# Fitting a minibinder to a ribosomal RNA methyltransferase

A leucine on a helix, with two small alanines and a histidine for neighbours, is the landmark of this site on ribosomal RNA small subunit methyltransferase F from Lachnospiraceae.

Target sequence: MPSVDGSVRKLYQEFEKEALRCELPGILVLFGEQLYLLPEAFSLKGLKVLRPGLHLGTIKKNRFEPAHALALALMPHEAVRCCSLDVQEAGDYLKGAVFERKGEKGWQLMLADGYSIGWGKLAGGMVKNHYPKGLRKSI

Starting minibinder, 63 residues: RELTPEELAEEMAESFAELAEEYGVEVEVRLRRIAGFDLYQLVAYVRVDGKEQRFAVLEFRRR

In silico complex, binder last:
Amino acid sequence: MPSVDGSVRKLYQEFEKEALRCELPGILVLFGEQLYLLPEAFSLKGLKVLRPGLHLGTIKKNRFEPAHALALALMPHEAVRCCSLDVQEAGDYLKGAVFERKGEKGWQLMLADGYSIGWGKLAGGMVKNHYPKGLRKSI
Amino acid sequence: RELTPEELAEEMAESFAELAEEYGVEVEVRLRRIAGFDLYQLVAYVRVDGKEQRFAVLEFRRR
């Protein structure tokens, strides 16, 4: 298994401590700049995993950016900060809209119909849209 | 013809069946639809010793 060095692990763990209400079990695996979480059971057989597991995010030089896949995999209670969207707001979010919101600064798990649909980042009273550009379309 | 979301979920589950058997674990795929939209999420779980761990997520919209 590719090992993840201490600086990469520290960046992810800082995000986990600050943005999540849980520790995600598994093995961290880095492919290029992309960090994945591999279920521990898959590593027990000594076989290479055909799929990289859960995409956690991207390692930047001095920060970790959470991936869309992580947002979709989280339950609402597993995020420190959630932003609930009504139907119209959720539609706007899927198109890339930015929202005015009061609340604690940082990563927000965006919720629609009780399910996570992606990330937003609150700063300066605005929630920046982190819905992947390749997935956006008009409703 | 294009696959329905349910058929796609079945194919995803089948693609993991060989992996599940090889590793001796249970794998489940759950399909969910976001109400008010044609937005679907497939979430794959592995179950070990009664605990679930999410390990793959696919999101798509119907054409």
């Amino acid at each position: 298994m590719p090992s993840v060095d201490g600086s990469v692990r520290k960046l992810y763990q800082e995000f986990e401590k600050e943005a999540l209400r849980c520790e995600l079990p598994g093995i961290l695996v880095l492919f290029g700049e992309q960090l994945y979480l591999l279920p521990e059971a898959f590593s027990l057989k000594g076989l290479k995993v055909l799929r990289p597991g859960l995409h956690l995010g991207t390692i930047k030089k001095n920060r970790f950016e959470p991936a869309h896949a992580l947002a979709l995999a989280l339950m609402p209670h597993e995020a420190v900060r959630c932003c609930s969207l009504d139907v119209q707001e959720a539609g706007d979010y899927l198109k890339g809209a930015v929202f005015e919101r009061k609340g604690e600064k940082g990563w927000q798990l965006m919720l629609a119909d009780g399910y996570s649909i992606g990330w937003g980042k609150l700063a300066g009273g605005m929630v920046k849209n982190h819905y992947p550009k390749g997935l956006r379309k008009s409703i | 013809r294009e696959l329905t979301p349910e058929e796609l979920a079945e194919e995803m589950a089948e693609s993991f069946a060989e992996l599940a058997e090889e590793y001796g674990v249970e794998v489940e795929v759950r399909l969910r639809r976001i109400a008010g939209f044609d937005l679907y999420q497939l979430v794959a779980y592995v179950r070990v010793d009664g605990k679930e761990q999410r390990f793959a997520v696919l999101e798509f919209r119907r054409r």

All structures and outcomes below were predicted by computer, and none was checked at the bench. Each variant was built on the best design up to that point, called the template, and compared with it.

## The third strand and its surroundings

The first variant combined Phe37 to Leu, in a binder loop, with Gln53 to Trp, on the third strand. The starting design had no reliable placement on the target, so the old contacts were unknown. The pair left the binder's predicted hold tighter, and both mutations were kept. Leu37 rested on the target's Ala90, and Trp53 on its Pro25, Gly26 and Pro39. Aromatic rings stack well on prolines, although either mutation could have supplied the gain.

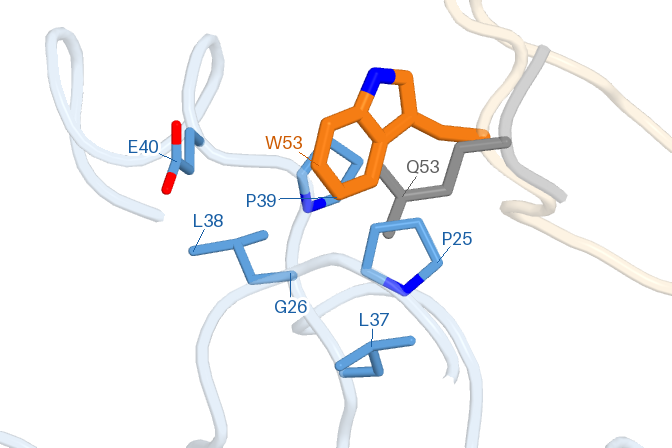
Gln53 to Trp near target Pro25, Gly26 and Pro39, with the old side chain gray, the new one orange and target residues blue. Each close-up shows one of several predicted models, with close polar atoms joined by dashes; only those that persist from model to model count as bonds in the text.

Val57 to Ala and Phe60 to His came next, on the same strand. Val57 had leaned on target Leu72, while Phe60 had no lasting contact. This binder was expected to bind far more avidly than the template, and replaced it. Ala57 fitted against target Ala69 and Leu72, and binder Phe55 gained a backbone-to-backbone hydrogen bond with target Leu54. His60 still had no steady partner. A smaller residue at 57 may have let the strand settle, but the mutations were not separated.

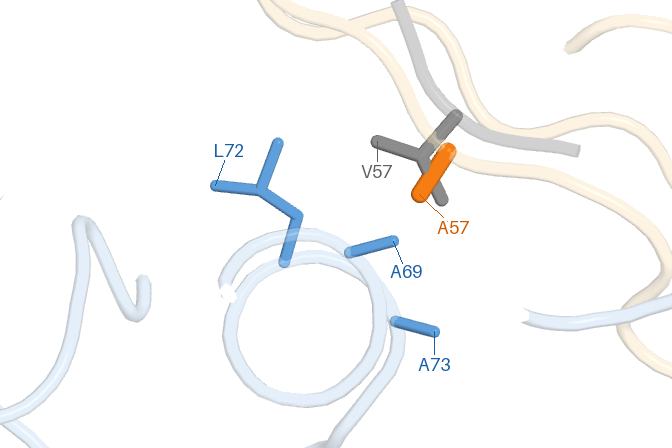
Val57 to Ala beside target Ala69, Leu72 and Ala73.

Glu59 to Gln changed a residue that hydrogen-bonded to target His68 and Tyr131 and lay against Leu135. Predicted binding worsened sharply, and the template stayed. Gln59 kept the Tyr131 bond and touched Leu72, but lost His68 and Leu135. Since the side chains are nearly the same size, the carboxylate probably mattered in this pose.

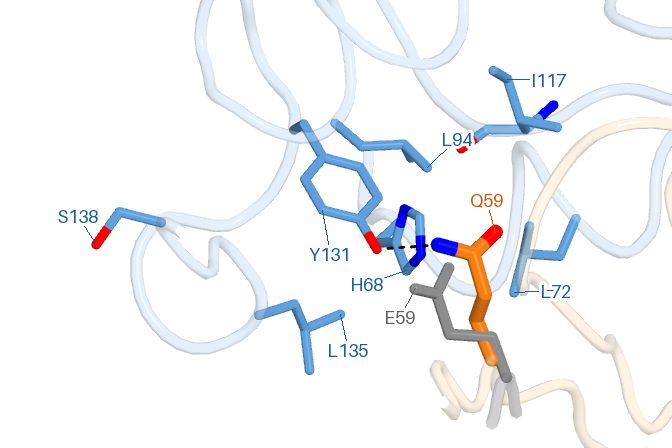
Glu59 to Gln among target His68, Leu72, Tyr131 and Leu135.

Ala57 to Glu replaced the methyl group facing target Ala69 and Leu72. Computed binding went down a long way, so the mutation was dropped. Glu57 touched only Ala69, and binder Gln41 also lost Leu72. A longer, charged side chain was likely costly to bury on this nonpolar patch.

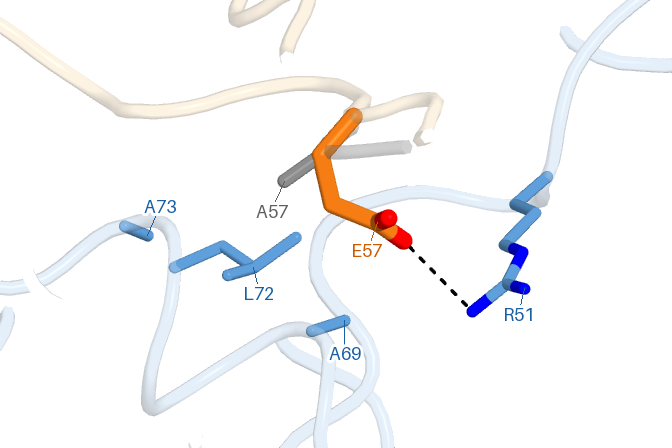
Ala57 to Glu near target Arg51, Ala69, Leu72 and Ala73.

Ala57 to Val with Glu59 to Val altered both the contact with target Ala69 and Leu72 and the bonds to His68 and Tyr131. In this variant, the modelled association was about as strong as in the template, which was retained. Val57 only grazed Leu72, and Val59 had no stable contact. However, the binder shifted, bringing its Phe16, Gln41 and Lys51 onto target Leu50, Tyr115 and Pro25, respectively. That rearrangement may have offset the loss of Glu59.

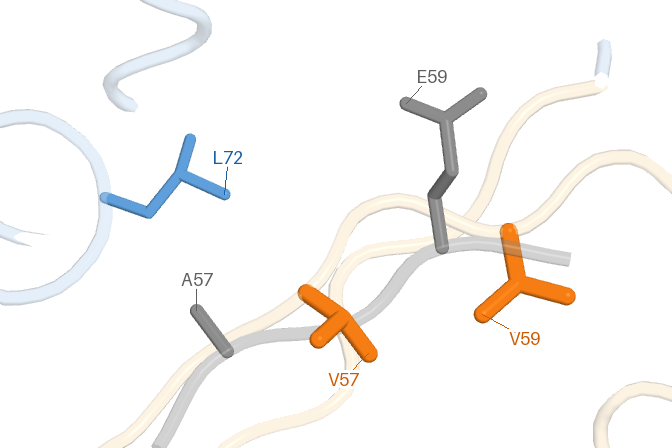
Ala57 to Val and Glu59 to Val near target Leu72, with the old binder laid onto the new pose.

Ala56 to Trp and Ala57 to Met enlarged two neighbours, the first skimming target Leu54 and the second sitting on Ala69 and Leu72. They left the predicted hold far looser and were discarded. Trp56 hardly reached target Arg51, Met57 lay on Leu72 and Ala73, and the backbone bond to Leu54 disappeared. The added bulk plausibly lifted the strand away.

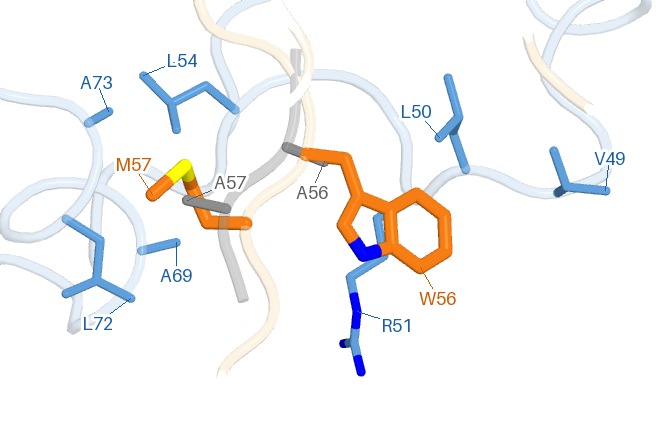
Ala56 to Trp and Ala57 to Met near target Arg51, Leu54, Leu72 and Ala73.

## Across the sheet and its adjoining loop

Arg32 to Asp, on the first strand, was paired with Ala35 to Leu in the following loop. Arg32 had hydrogen-bonded to the backbone of target Leu72 and rested on Tyr115, while Ala35's backbone bonded to Asp113. The variant was expected to bind less avidly and was set aside. Leu35 preserved the Asp113 bond and Asp32 still touched Tyr115, but the Leu72 bond vanished and the pose moved. One likely cause is that aspartate cannot replace arginine as a long hydrogen-bond donor.

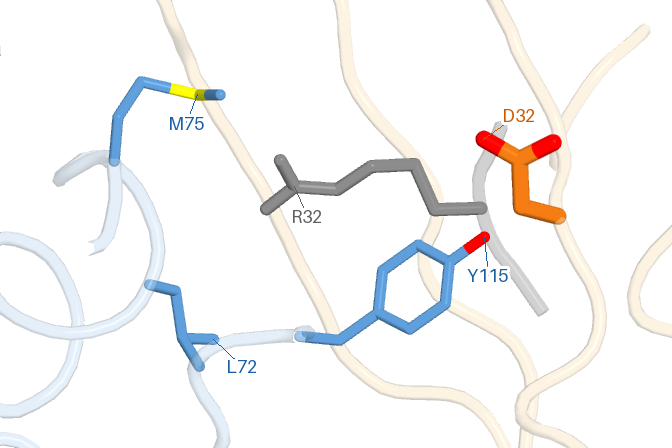
Arg32 to Asp beside target Leu72, Met75 and Tyr115.

Leu19 to Trp, on the binder's helix, came with Gln41 to Tyr on its second strand. Leu19 had touched target Phe42 and Leu47; Gln41 had touched Leu72 and bonded to the Ser116 backbone. Modelled binding worsened, and neither was kept. Trp19 met target Phe42 and Val49, and Tyr41 preserved both of glutamine's interactions. The contacts offered no clear explanation.

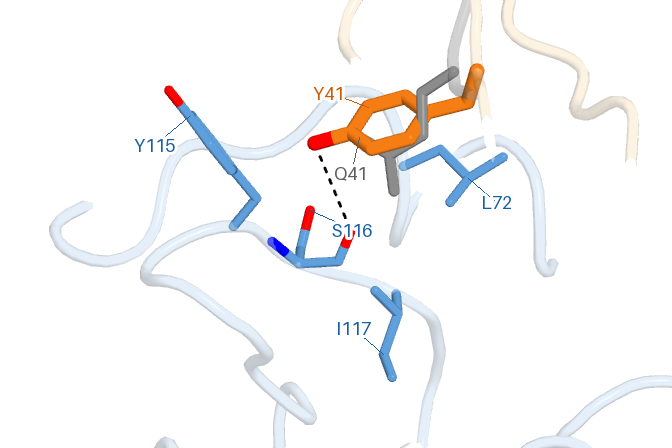
Gln41 to Tyr near target Leu72, Tyr115, Ser116 and Ile117.

Phe55 to Val changed a third-strand residue that covered target Pro39, Phe42 and Gly53 and paired with the Leu54 backbone. Predicted binding went up, making this the new template. Val55 retained only Pro39 and the backbone bond. Valine's preference for strands may have steadied that pairing, or the ring may have been crowded.

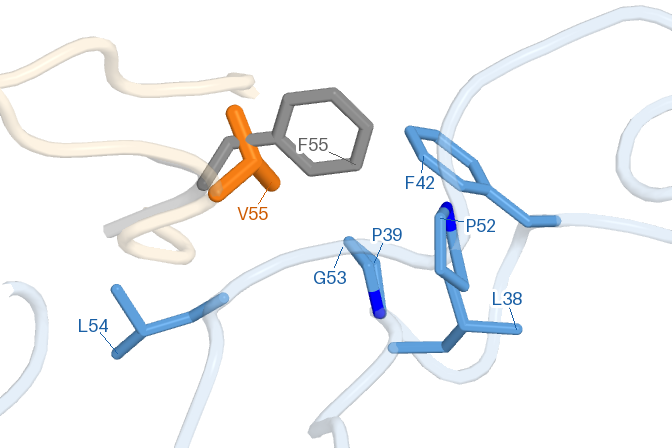
Phe55 to Val among target Pro39, Phe42, Gly53 and Leu54.

Arg32 to Tyr and Ile34 to His replaced the donor to the target's Leu72 backbone and a loop residue nestled against its Ala112, Tyr115 and Ile117. The computed association was weaker than in the template, which stayed. Tyr32 kept Tyr115 but lost the Leu72 bond. His34 stayed on Tyr115 and Ile117 and bonded to the Ala112 backbone, while binder Ala35 lost Asp113. Both variants lacking Arg32 thus suffered, suggesting that its bond was useful, though neither isolated it.

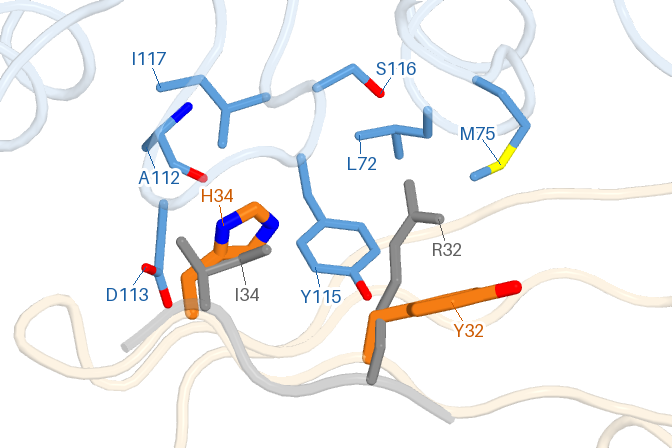
Arg32 to Tyr and Ile34 to His near target Leu72, Ala112, Asp113, Tyr115 and Ile117.

Leu58 to Ile altered a third-strand residue that only brushed target Leu72. It left the predicted hold about as it was, and was not adopted. Ile58 made the same glancing contact, so there was probably little to gain or lose.

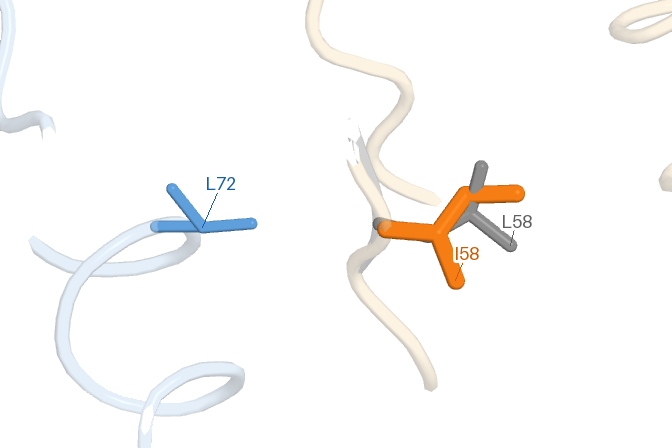
Leu58 to Ile beside target Leu72.

## The edge around target Pro39 and Ala41

Trp53 to Tyr exchanged the ring lying on target Pro25 and Pro39. The binder was expected to bind about as avidly as the template, and Trp53 remained. Tyr53 covered both prolines plus Gly26 and Glu40, and hydrogen-bonded to Glu40. Either ring seemed to suit this surface, with the extra contacts bringing no clear benefit.

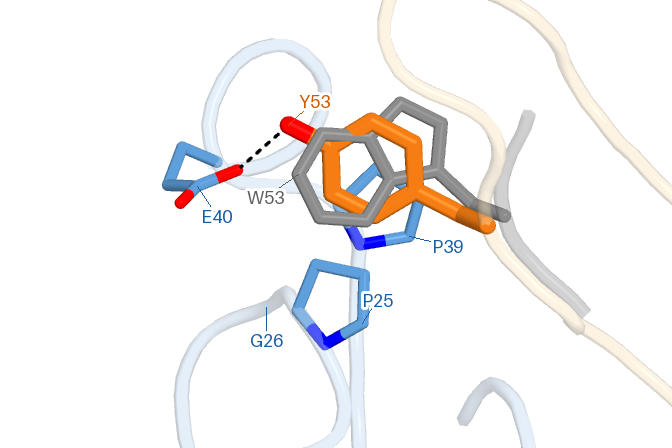
Trp53 to Tyr against target Pro25, Gly26, Pro39 and Glu40.

Val48 to Lys changed a second-strand residue resting on target Ala41. Predicted binding improved, and the mutation was carried forward. Lys48 itself scarcely met Ala41, but binder Trp53 gained a hydrogen bond to target Glu40, while binder Leu19 and Val25 reached target Arg51 and Phe42, respectively. The benefit may therefore have been indirect.

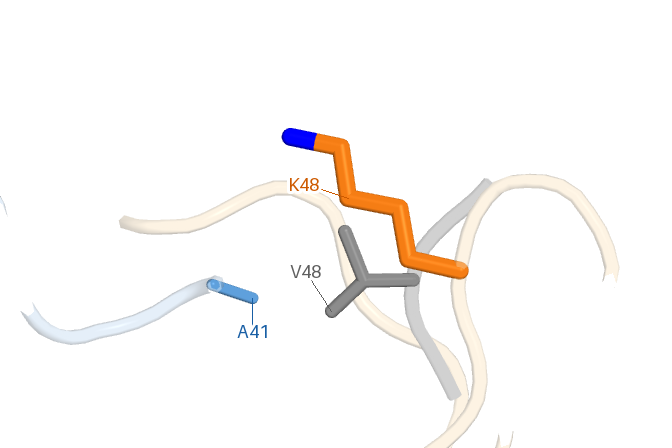
Val48 to Lys beside target Ala41.

## The loop, the helix and the strand's tip

Ile34 to Val shortened the loop side chain on target Ala112, Tyr115 and Ile117. Computed binding stayed roughly level, and the template kept isoleucine. Val34 reached the same partners, suggesting that the extra carbon was dispensable.

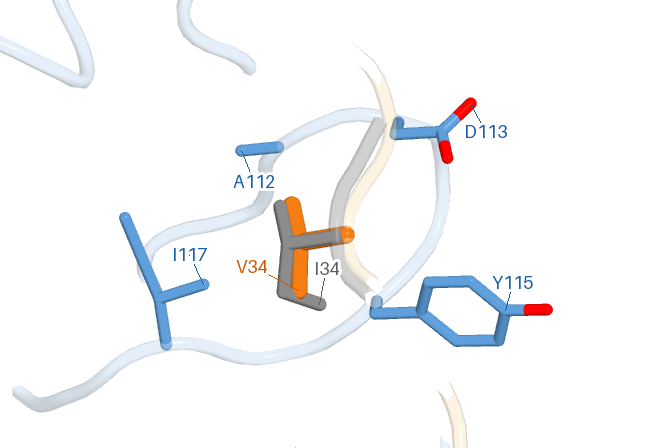
Ile34 to Val among target Ala112, Asp113, Tyr115 and Ile117.

Phe16 to Ala removed a ring on the binder's helix that lay against target Arg51. In this variant, the modelled association was far weaker, so Phe16 stayed. Ala16 only skimmed target Leu47, and Arg51 also lost its hydrogen bonds with binder Ser15 and its contact with Leu19. The ring probably held the arginine in place for those neighbours, perhaps through a cation–π interaction.

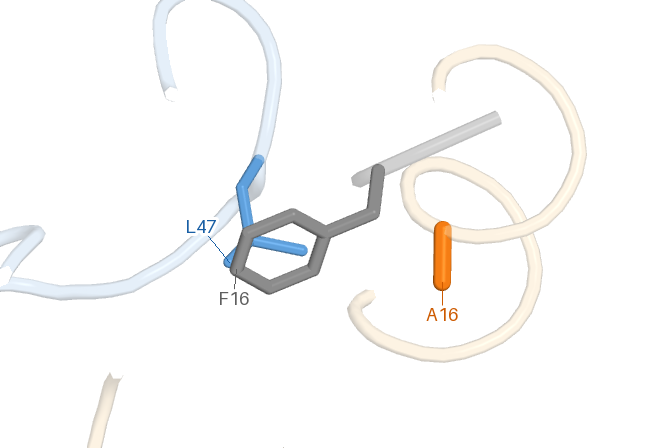
Phe16 to Ala near target Leu47, with the old binder laid onto the new pose.

Phe16 to Leu was then combined with Trp53 to Phe. Phe16 had faced target Arg51, while Trp53 covered Pro25, Pro39, Glu40 and Ala41 and bonded to Glu40. The pair left the predicted hold looser and was rejected. Leu16 merely grazed target Leu50. Phe53 kept the prolines but had no side-chain donor for Glu40, which formed a salt bridge with binder Lys51 instead. Losing the Arg51 contact, the hydrogen bond or both could explain the decline.

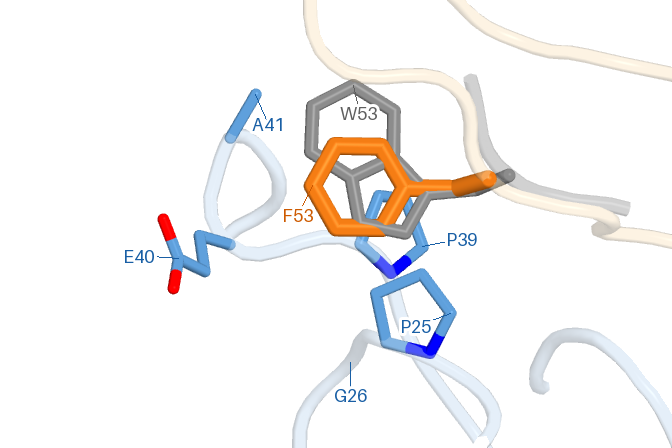
Trp53 to Phe near target Pro25, Pro39, Glu40 and Ala41.

Leu37 to Gln made a polar residue of one touching target Ala90 and Leu94. The binder was expected to bind about as avidly as before, and leucine was retained. Gln37 kept both contacts and added hydrogen bonds to the backbone of target Val87 and Gly91. These may only have repaid the cost of stripping water from the amide.

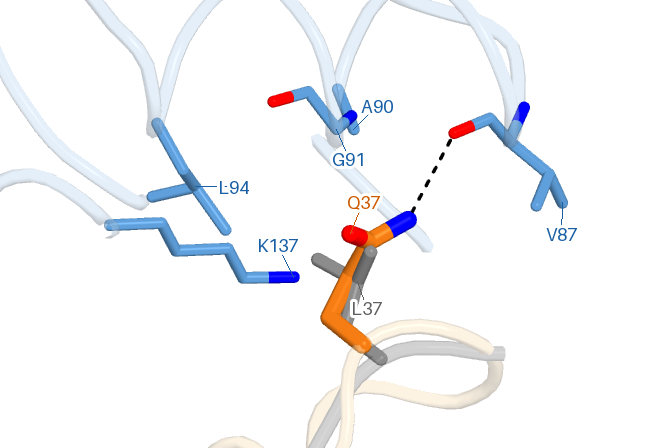
Leu37 to Gln beside target Val87, Ala90, Gly91 and Leu94.

Arg61 to His, near the tip of the third strand, changed a residue hydrogen-bonded to target Tyr131 and the Leu135 backbone. Predicted binding held about steady, and the template was unchanged. His61 kept only the Tyr131 bond, so the other apparently contributed little.

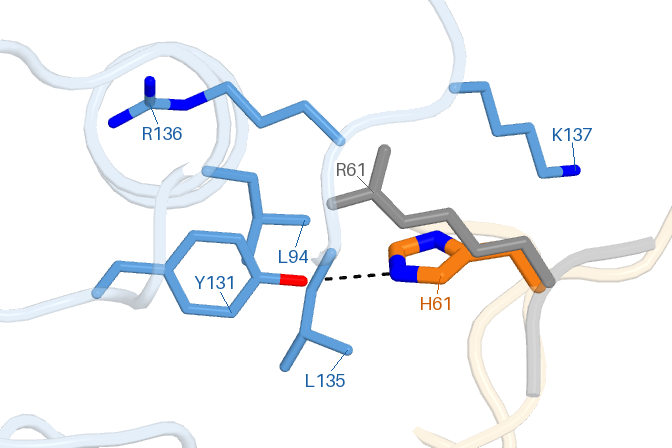
Arg61 to His near target Tyr131, Leu135, Arg136 and Lys137.

## The whole interface

The best design was the Val48 to Lys variant, which also carried Phe37 to Leu, Gln53 to Trp, Phe55 to Val, Val57 to Ala and Phe60 to His. It had a confidently modelled interface and was predicted to bind far better than the start.

Its sequence: RELTPEELAEEMAESFAELAEEYGVEVEVRLRRIAGLDLYQLVAYVRKDGKEWRVAALEHRRR

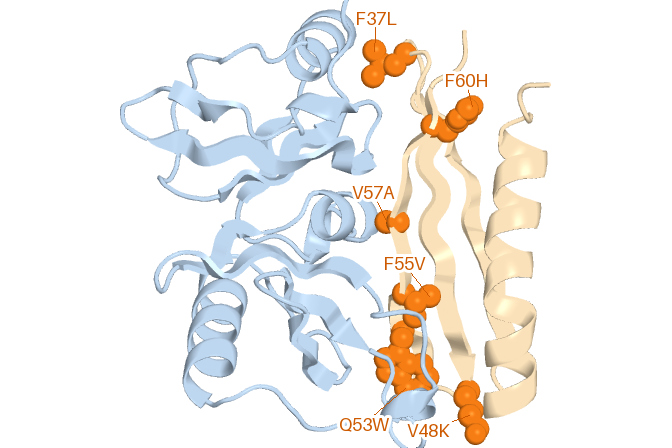
The final complex, with the target pale blue, the binder pale orange and side chains that differ from the start as orange spheres.

The predictions favored a binder whose third strand lay close to the target, with Val55 pairing with the target's Leu54 backbone and a small Ala57 against its Ala69, Leu72 and Ala73. In that pose, they preferred Glu59 for target His68 and Tyr131, and the ring of Phe16 for target Arg51. Binder position 53 suited an aromatic hydrogen-bond donor, Trp or Tyr, over the prolines and Glu40, and position 48 did better with Lys than Val. Arg32 looked worth keeping, on the evidence of paired mutations only.

There was latitude for Ile or Val at binder position 34, Leu or Gln at 37, Leu or Ile at 58, and Arg or His at 61. The predictions argued most directly against Glu at 57, Gln at 59 and Ala at 16. They also disfavored bulky pairs at 56 and 57 or at 19 and 41, even where, as with the latter pair, most contacts survived.